Antibody Fv mutations against a bacterial nucleotidyltransferase domain protein

A tyrosine one place from the C-terminus stood out in the site on this target, a bacterial nucleotidyltransferase domain protein. Around it lay strand leucines, a helix with both greasy and charged side chains, and loops carrying acids and a lysine.

Target sequence: MPINEEILKIKDIILNSVDCERIYLFGSYAYGTPTADSDYDFYVVLKDDFPEKPIIAMEMINRSLMNFNTRMPIDVLANYKNRFEYRSSQPTIERKINKEGILLYG

Starting Fv: VH: QVHLVQSGAEVKEPGSSVTVSCKASGGSFRRRVISWVRQAPGQGLEWMGGILIARGLTTSAQRFQGRVTFTADESTTTVYMDLSSLRSDDTAVYYCARGLGELPPNSKEIRNEPFDSWGQGTLVTVSS VL: EIVMTQSPATLSLSSGERATLSCRASRSVYISLAWYQQKPGQAPRLLIYDIFIRDTGFSARFAGSGSGTEFTLTISSLQSEDSAIYYCQQSRKGEPATFGQGTKVEIK

The predicted pose of the binder on its target:
Amino acid sequence: MPINEEILKIKDIILNSVDCERIYLFGSYAYGTPTADSDYDFYVVLKDDFPEKPIIAMEMINRSLMNFNTRMPIDVLANYKNRFEYRSSQPTIERKINKEGILLYG
Amino acid sequence: QVHLVQSGAEVKEPGSSVTVSCKASGGSFRRRVISWVRQAPGQGLEWMGGILIARGLTTSAQRFQGRVTFTADESTTTVYMDLSSLRSDDTAVYYCARGLGELPPNSKEIRNEPFDSWGQGTLVTVSS
Amino acid sequence: EIVMTQSPATLSLSSGERATLSCRASRSVYISLAWYQQKPGQAPRLLIYDIFIRDTGFSARFAGSGSGTEFTLTISSLQSEDSAIYYCQQSRKGEPATFGQGTKVEIK
């Protein structure tokens, strides 16, 4: 499993930044094909009653990550639980994440 | 450095109640979960529940529901565990312990977490 | 609730040997697995969290591994100060926290 200490530390920063249901790792690190140019890709499933829009949640998380020292670019996506579940029923990135992503929290 | 200092040992009669205090110092306390774990003599560890001070949220293990209450005094950074209807099998060392993560502002629920700091323990002996 | 089962109950080894401690969960705990060290008369001390992240102050001799329901703590070169009881703990979201019953490690 390609999970490393950096990935888990980023997961903790996300957990301490926003109130969420799940955190997935996706992309090349989750699917087993990372290169030197790969990003860490996270998807945050927010609680449906999260008080801000998903774009604001992503901004909050990125602000908390500003002081985390890593050479890897970090990409964070977010959506409310009901929207994640609806999009998972459609041919979307969320369907792949729900099926093949690595659940780090939830 | 975070320090958790607990109140002293207690000897209690069956049927009575005990309050164990846990004073936190040396860091932010308000958005941390303080949990309680007990250990009977020669036995393993048993989680009892905990409290998030910032919002007064509590959780307790089903075994202790109805007998345990967690409270906090934010002004003194102290949490309290009240255990009632004591029995001889409640004899144990009671630890307070701090959860690893700091919860988001205005969090609405307690996260279960590992415990990165522990109090020194409080022996509660329930005479038979 | 999730039952955590540790083996062996006691592990007696010579200084310098490799110790291997096992922890099994009755249901998947995903990544939410921690290890604690407890010496006589002391509170437990967090050793490892999230399966393999060592807490500050523990030697690289301590390593965690596993996934899902099966987890291992390895001490690569056992030192006299490692004599203690080791507990695993799950903290899966939505579950009450539970501990294994412990493995006592002793030096012959």

All structures and binding outcomes here were computed, and none was measured. Numbering runs sequentially along each chain rather than by an antibody scheme. Binder residues are marked VH or VL, and unmarked residues belong to the target. Each step was compared with the parent sequence, meaning the best design up to that point.

Step 1 made VL F52S in CDR-L2, and once it was in place the binder was predicted to bind far more loosely. VL Phe52 had lain against Ile3, Asn4, Glu5 and Leu8 near the target's N-terminus. The variant had no reliable pose, but serine was probably too small and polar to cover Leu8. The mutation was dropped.

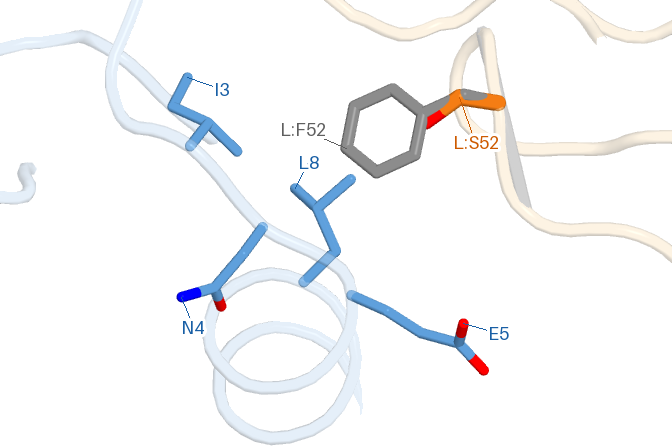
VL F52S overlaid on the earlier pose beside Ile3, Asn4, Glu5 and Leu8, with the old side chain gray, the new one orange and target residues blue. Throughout, dashed lines are the polar contacts of just the one model drawn; only those that persist from model to model count as bonds in the text.

Step 2 placed VL K93M in CDR-L3 and shifted predicted binding very unfavorably. VL Lys93 had formed a salt bridge with Glu21 and rested on Tyr105 and Gly106, despite a like charge nearby at Lys47. No dependable pose emerged. Methionine has similar reach without the charge, which suggested that the salt bridge mattered. The lysine stayed.

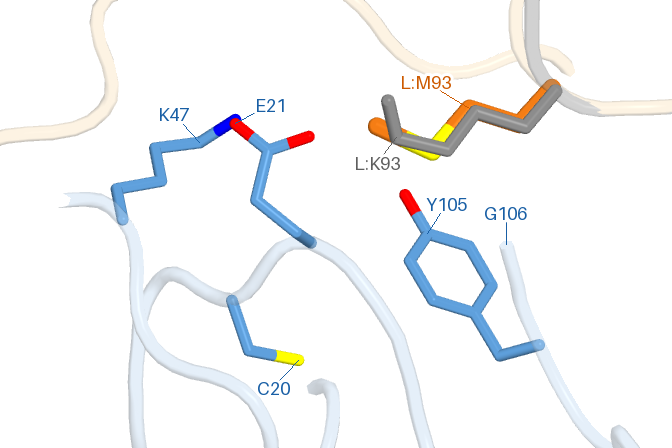
VL K93M overlaid on the earlier pose near Glu21, Lys47, Tyr105 and Gly106.

Step 3 tried VH G101S in CDR-H3, and computed binding strength seemed level with the parent sequence. Both glycine and serine only grazed Asn16. VH Arg111 gained a salt bridge with Asp19 but lost its hydrogen bond to Asn16 and its packing on Tyr105, perhaps an even trade. The mutation was not kept.

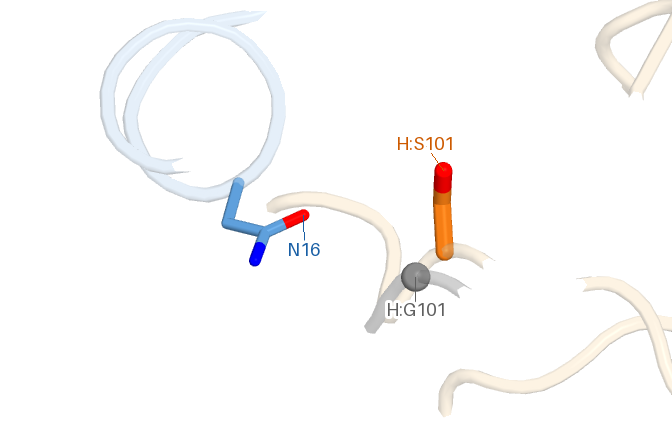
VH G101S beside Asn16.

In step 4, VL I31Q in CDR-L1 sharply reduced predicted binding. VL Ile31 had packed against Leu8 and Leu104, where helix and strand meet. The variant could not be placed with confidence; a polar amide was presumably a poor partner for two leucines. It was discarded.

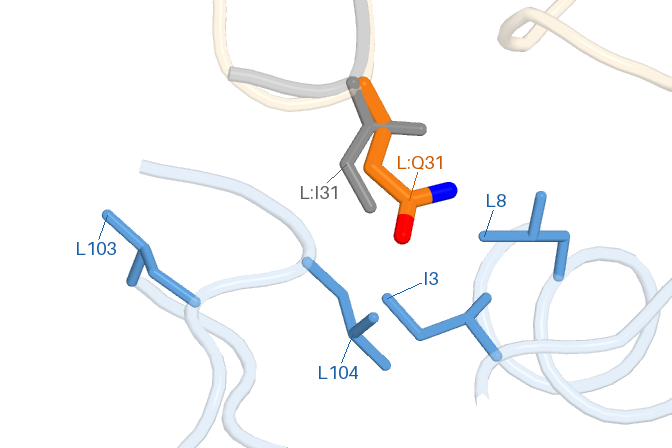
VL I31Q overlaid on the earlier pose near Ile3, Leu8, Leu103 and Leu104.

Given VH S107A in CDR-H3, the step 5 variant was expected to surpass the parent sequence. Alanine, like serine, only brushed Asp19. Elsewhere, VH Arg31 gained a hydrogen bond to the Asn16 backbone, VH Pro104 traded Asn16 for Asp19, and VH Arg111 lost its hydrogen bond to Asn16. The loop may have settled differently, though the contacts gave no clear cause. The variant became the parent sequence.

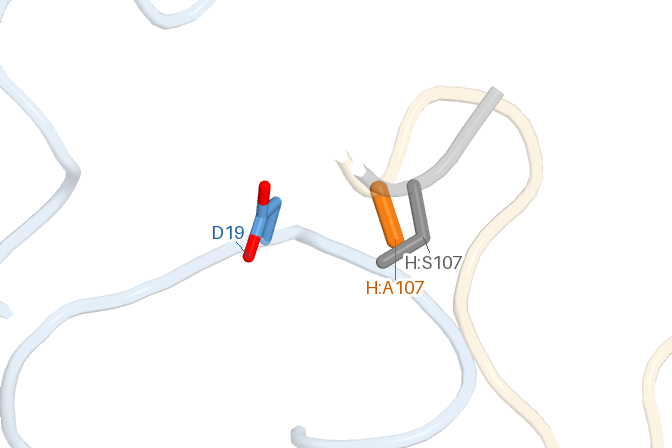
VH S107A beside Asp19.

Step 6 made VL Y30L in CDR-L1, after which the binder was predicted to bind more tightly. The tyrosine had packed on Leu103 alone, whereas leucine reached Tyr105 as well. VL Arg92 gained a hydrogen bond to the Gly106 backbone, and VH Arg111 recovered its bond to Asn16. The smaller, branched side chain probably fitted the C-terminal strand more closely. It was carried forward.

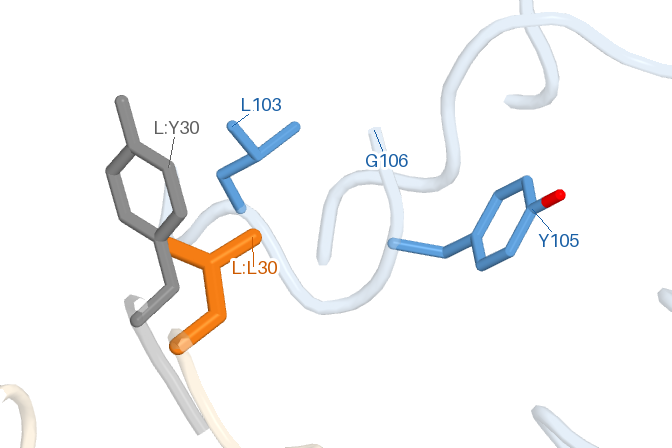
VL Y30L with Leu103, Tyr105 and Gly106.

Step 7 placed VL F52I in the parent sequence and shifted modelled binding favorably. Isoleucine gave up Ile3 but kept Asn4, Glu5 and Leu8. Together with the serine result, this suggested that the helix suited a compact hydrophobic group and did not need a ring. The mutation was retained.

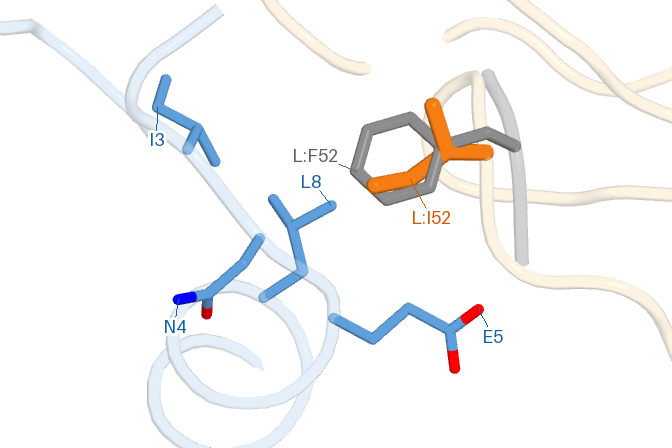
VL F52I with Ile3, Asn4, Glu5 and Leu8.

Step 8 tried the reversion VL L30Y, and predicted binding strength was lower than for the parent sequence. Leucine had covered Leu103 and Tyr105, but the restored tyrosine merely skimmed Gly106. VL Arg92 lost its backbone hydrogen bond, and VH Arg111 came off Tyr105. This supported the idea that the ring fitted poorly, and leucine stayed.

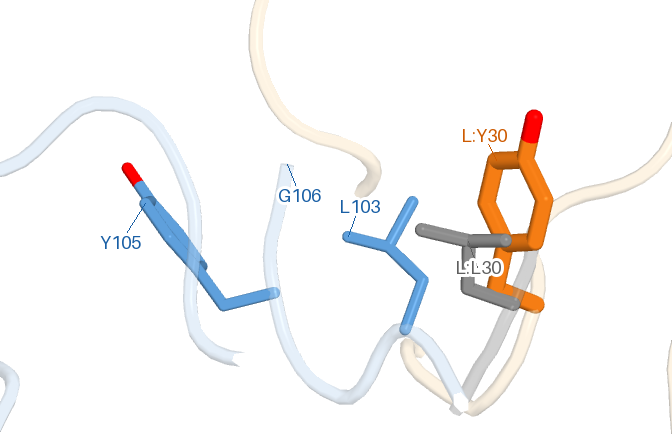
VL L30Y with Leu103, Tyr105 and Gly106.

In step 9, VH P104W in CDR-H3 together with VL K93I greatly reduced computed binding. Tryptophan kept the proline's contacts with Ser17, Val18 and Asp19 and added Phe50. Isoleucine still touched Tyr105 and Gly106 but lost Glu21, and VH Arg111 lost its hydrogen bond to the Leu15 backbone. The missing salt bridge echoed step 2, although the two mutations' effects could not be separated. Neither was kept.

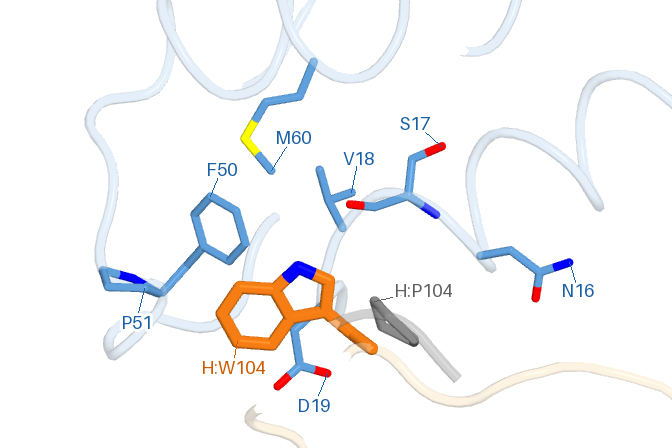
VH P104W near Ser17, Val18, Asp19 and Phe50.

Given VH E102Y in CDR-H3 and VL I52Y, the step 10 variant was expected to fall far short of the parent sequence. VH Glu102 had made a backbone hydrogen bond to Asn16, and VL Ile52 had covered Asn4, Glu5 and Leu8. No trustworthy pose was found, and either bulky ring could have been responsible. Both were dropped.

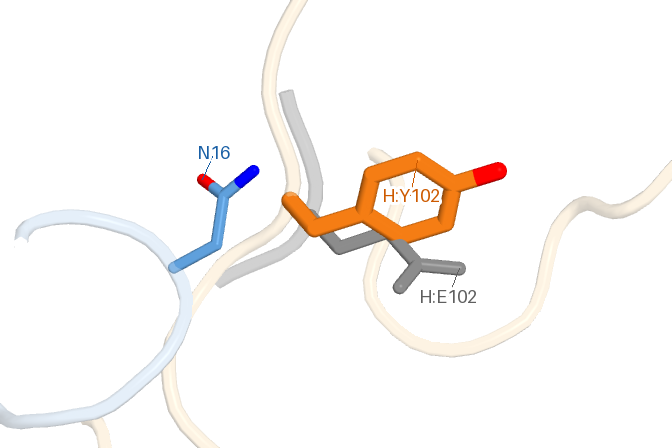
VH E102Y overlaid on the earlier pose beside Asn16.

Step 11 made VH K108G in CDR-H3, and the binder was predicted to bind about as before. The lysine's salt bridge with Asp49 gave way to a hydrogen bond from the glycine backbone to Asp19. Either the new bond compensated or the bridge had contributed little. The parent sequence was unchanged.

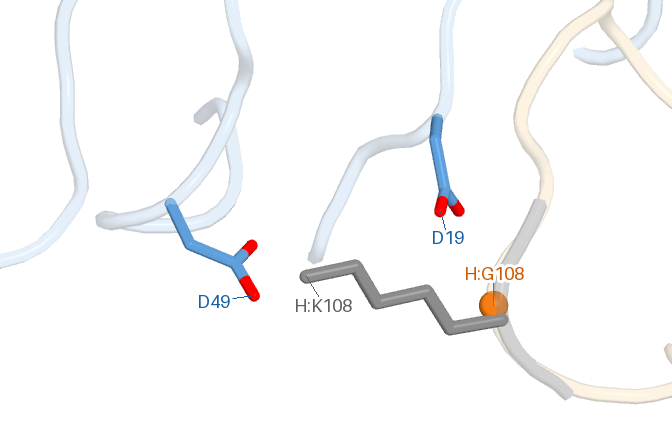
VH K108G with Asp19 and Asp49.

Step 12 placed VH S28N in CDR-H1 and left modelled binding roughly where it was. Neither side chain had a lasting contact with the target, and VH Arg111 lost its packing on Tyr105 at no evident cost. The mutation was not adopted.

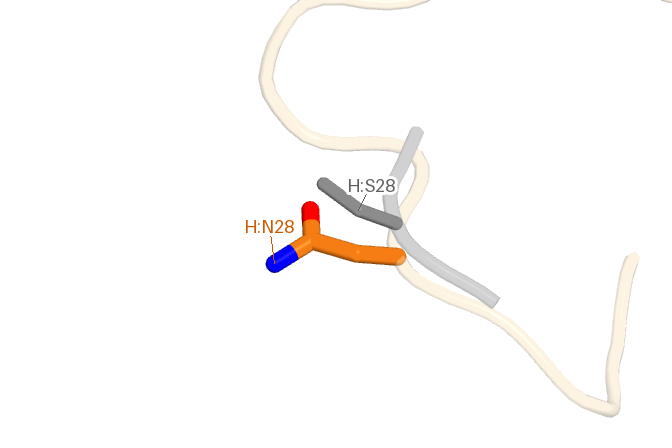
VH S28N, with no target residue near enough to draw.

Step 13 combined VH N106H in CDR-H3 with VL I31V, and predicted binding strength was higher than for the parent sequence. The asparagine had only grazed Asp19 and Pro51. Histidine packed on Val18, Asp19, Phe50 and Pro51 and hydrogen-bonded to the Asp19 backbone, as suits a flat, polar ring. Valine kept Leu8 but released Leu104. VH Ala107 replaced VH Pro104 against Asp19, and VH Arg111 left Tyr105. Neither mutation was tested alone, so the gain belonged to the pair, and both were carried forward.

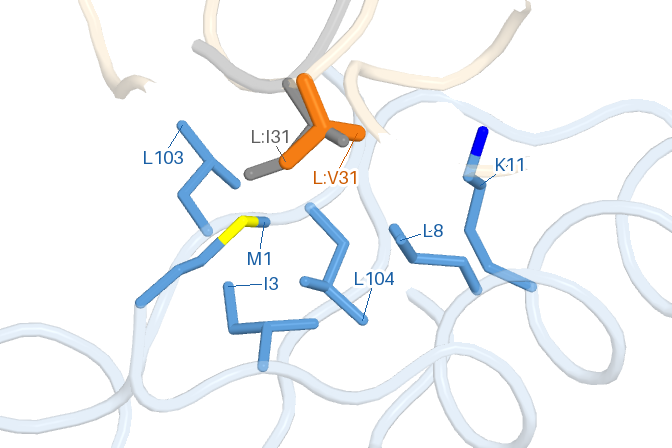
VL I31V near Ile3, Leu8, Lys11 and Leu104.

In step 14, VL V31R reduced predicted binding. Arginine kept the valine's contact with Leu8 and added Ile3, but it brought a charge to a greasy patch close to Lys11. As with glutamine, a long polar side chain seemed ill suited here. Valine stayed.

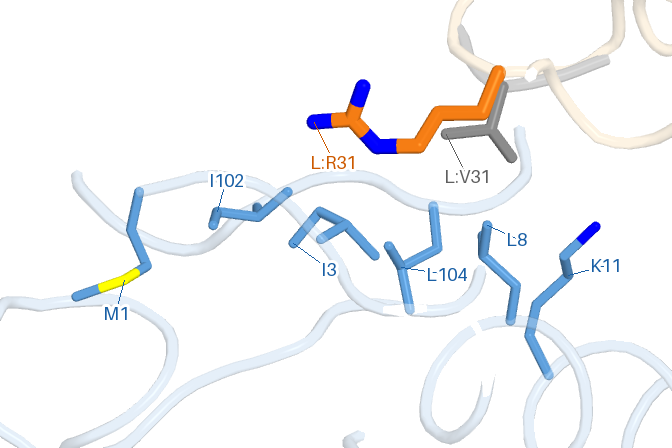
VL V31R near Ile3, Leu8, Lys11 and Leu104.

Given VL I53L in CDR-L2, the step 15 variant was expected to roughly equal the parent sequence. Isoleucine had packed on Glu5 and Lys9, and leucine added Leu8. This part of the helix apparently accepted either isomer, and isoleucine was retained.

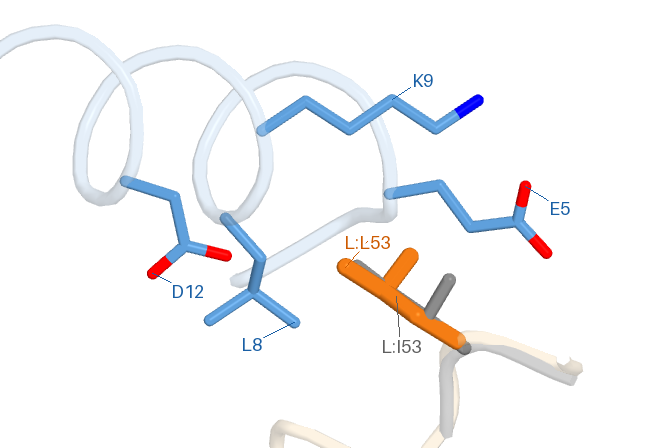
VL I53L with Glu5, Leu8, Lys9 and Asp12.

Step 16 made VL I51V in CDR-L2, with which the binder was predicted to bind much as before. Neither residue touched the target consistently, and new packing of VL Val31 on Lys11 brought no clear benefit. The mutation was set aside.

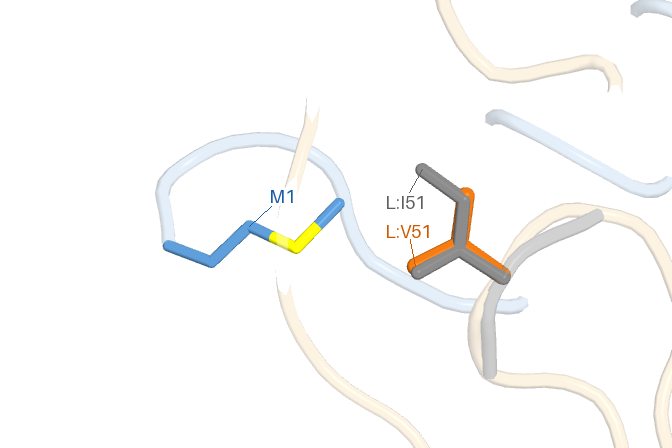
VL I51V near Met1.

Step 17 placed VH P104L in the parent sequence and shifted computed binding unfavorably. Leucine kept Ser17 and Val18 and added Asp19, while VH Arg111 regained Tyr105. However, VH Glu102 lost its bond to Asn16, VH His106 left Pro51, and VH Ala107 left Asp19. The rigid proline may have held CDR-H3 in shape for its neighbors, and it was kept.

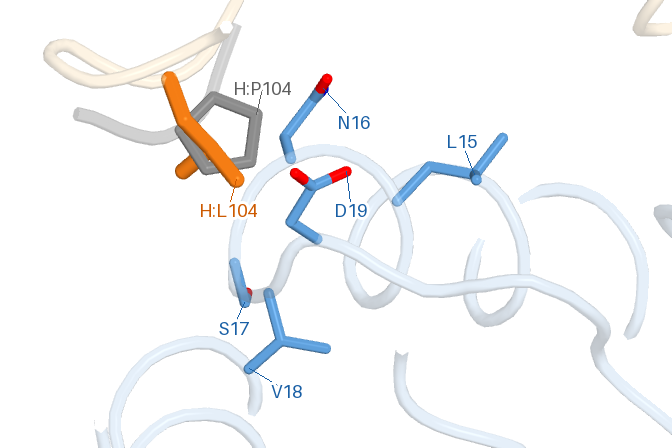
VH P104L with Asn16, Ser17, Val18 and Asp19.

The best design overall came from step 13 and carried VH N106H and S107A with VL Y30L, I31V and F52I. It had a confidently modelled interface and was predicted to bind far better than the starting Fv.

Final Fv: VH: QVHLVQSGAEVKEPGSSVTVSCKASGGSFRRRVISWVRQAPGQGLEWMGGILIARGLTTSAQRFQGRVTFTADESTTTVYMDLSSLRSDDTAVYYCARGLGELPPHAKEIRNEPFDSWGQGTLVTVSS VL: EIVMTQSPATLSLSSGERATLSCRASRSVLVSLAWYQQKPGQAPRLLIYDIIIRDTGFSARFAGSGSGTEFTLTISSLQSEDSAIYYCQQSRKGEPATFGQGTKVEIK

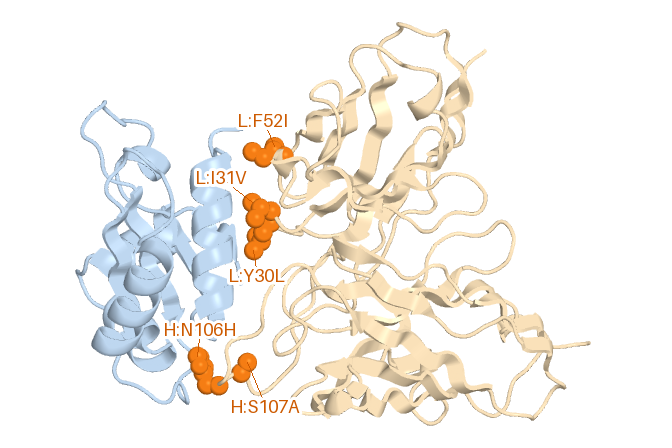
The whole final complex, with the target pale blue, the binder pale orange and side chains that differ from the start as orange spheres.

On the VL side, the predictions favored compact hydrophobic side chains: leucine at VL 30 against Leu103 and Tyr105, valine or isoleucine at VL 31 against Leu8, and isoleucine at VL 52 on the helix, with either isoleucine or leucine at VL 53. They also favored VL Lys93 opposite Glu21. VL Asp50 paired with Lys11 and VL Arg92 bonded to the Gly106 backbone, but neither was varied.

In CDR-H3, they favored proline at VH 104, alanine at VH 107 and, in combination with VL Val31, histidine at VH 106 across Val18, Asp19, Phe50 and Pro51. VH Glu102 and VH Arg111 held Asn16 and VH Glu109 paired with Lys47, though none was tested alone, while the VH Lys108 salt bridge appeared dispensable. The predictions argued against long polar groups at VL 31, serine at VL 52, tyrosine at VL 30, an uncharged VL 93 and larger side chains at VH 104, even where a bigger residue touched more of the target.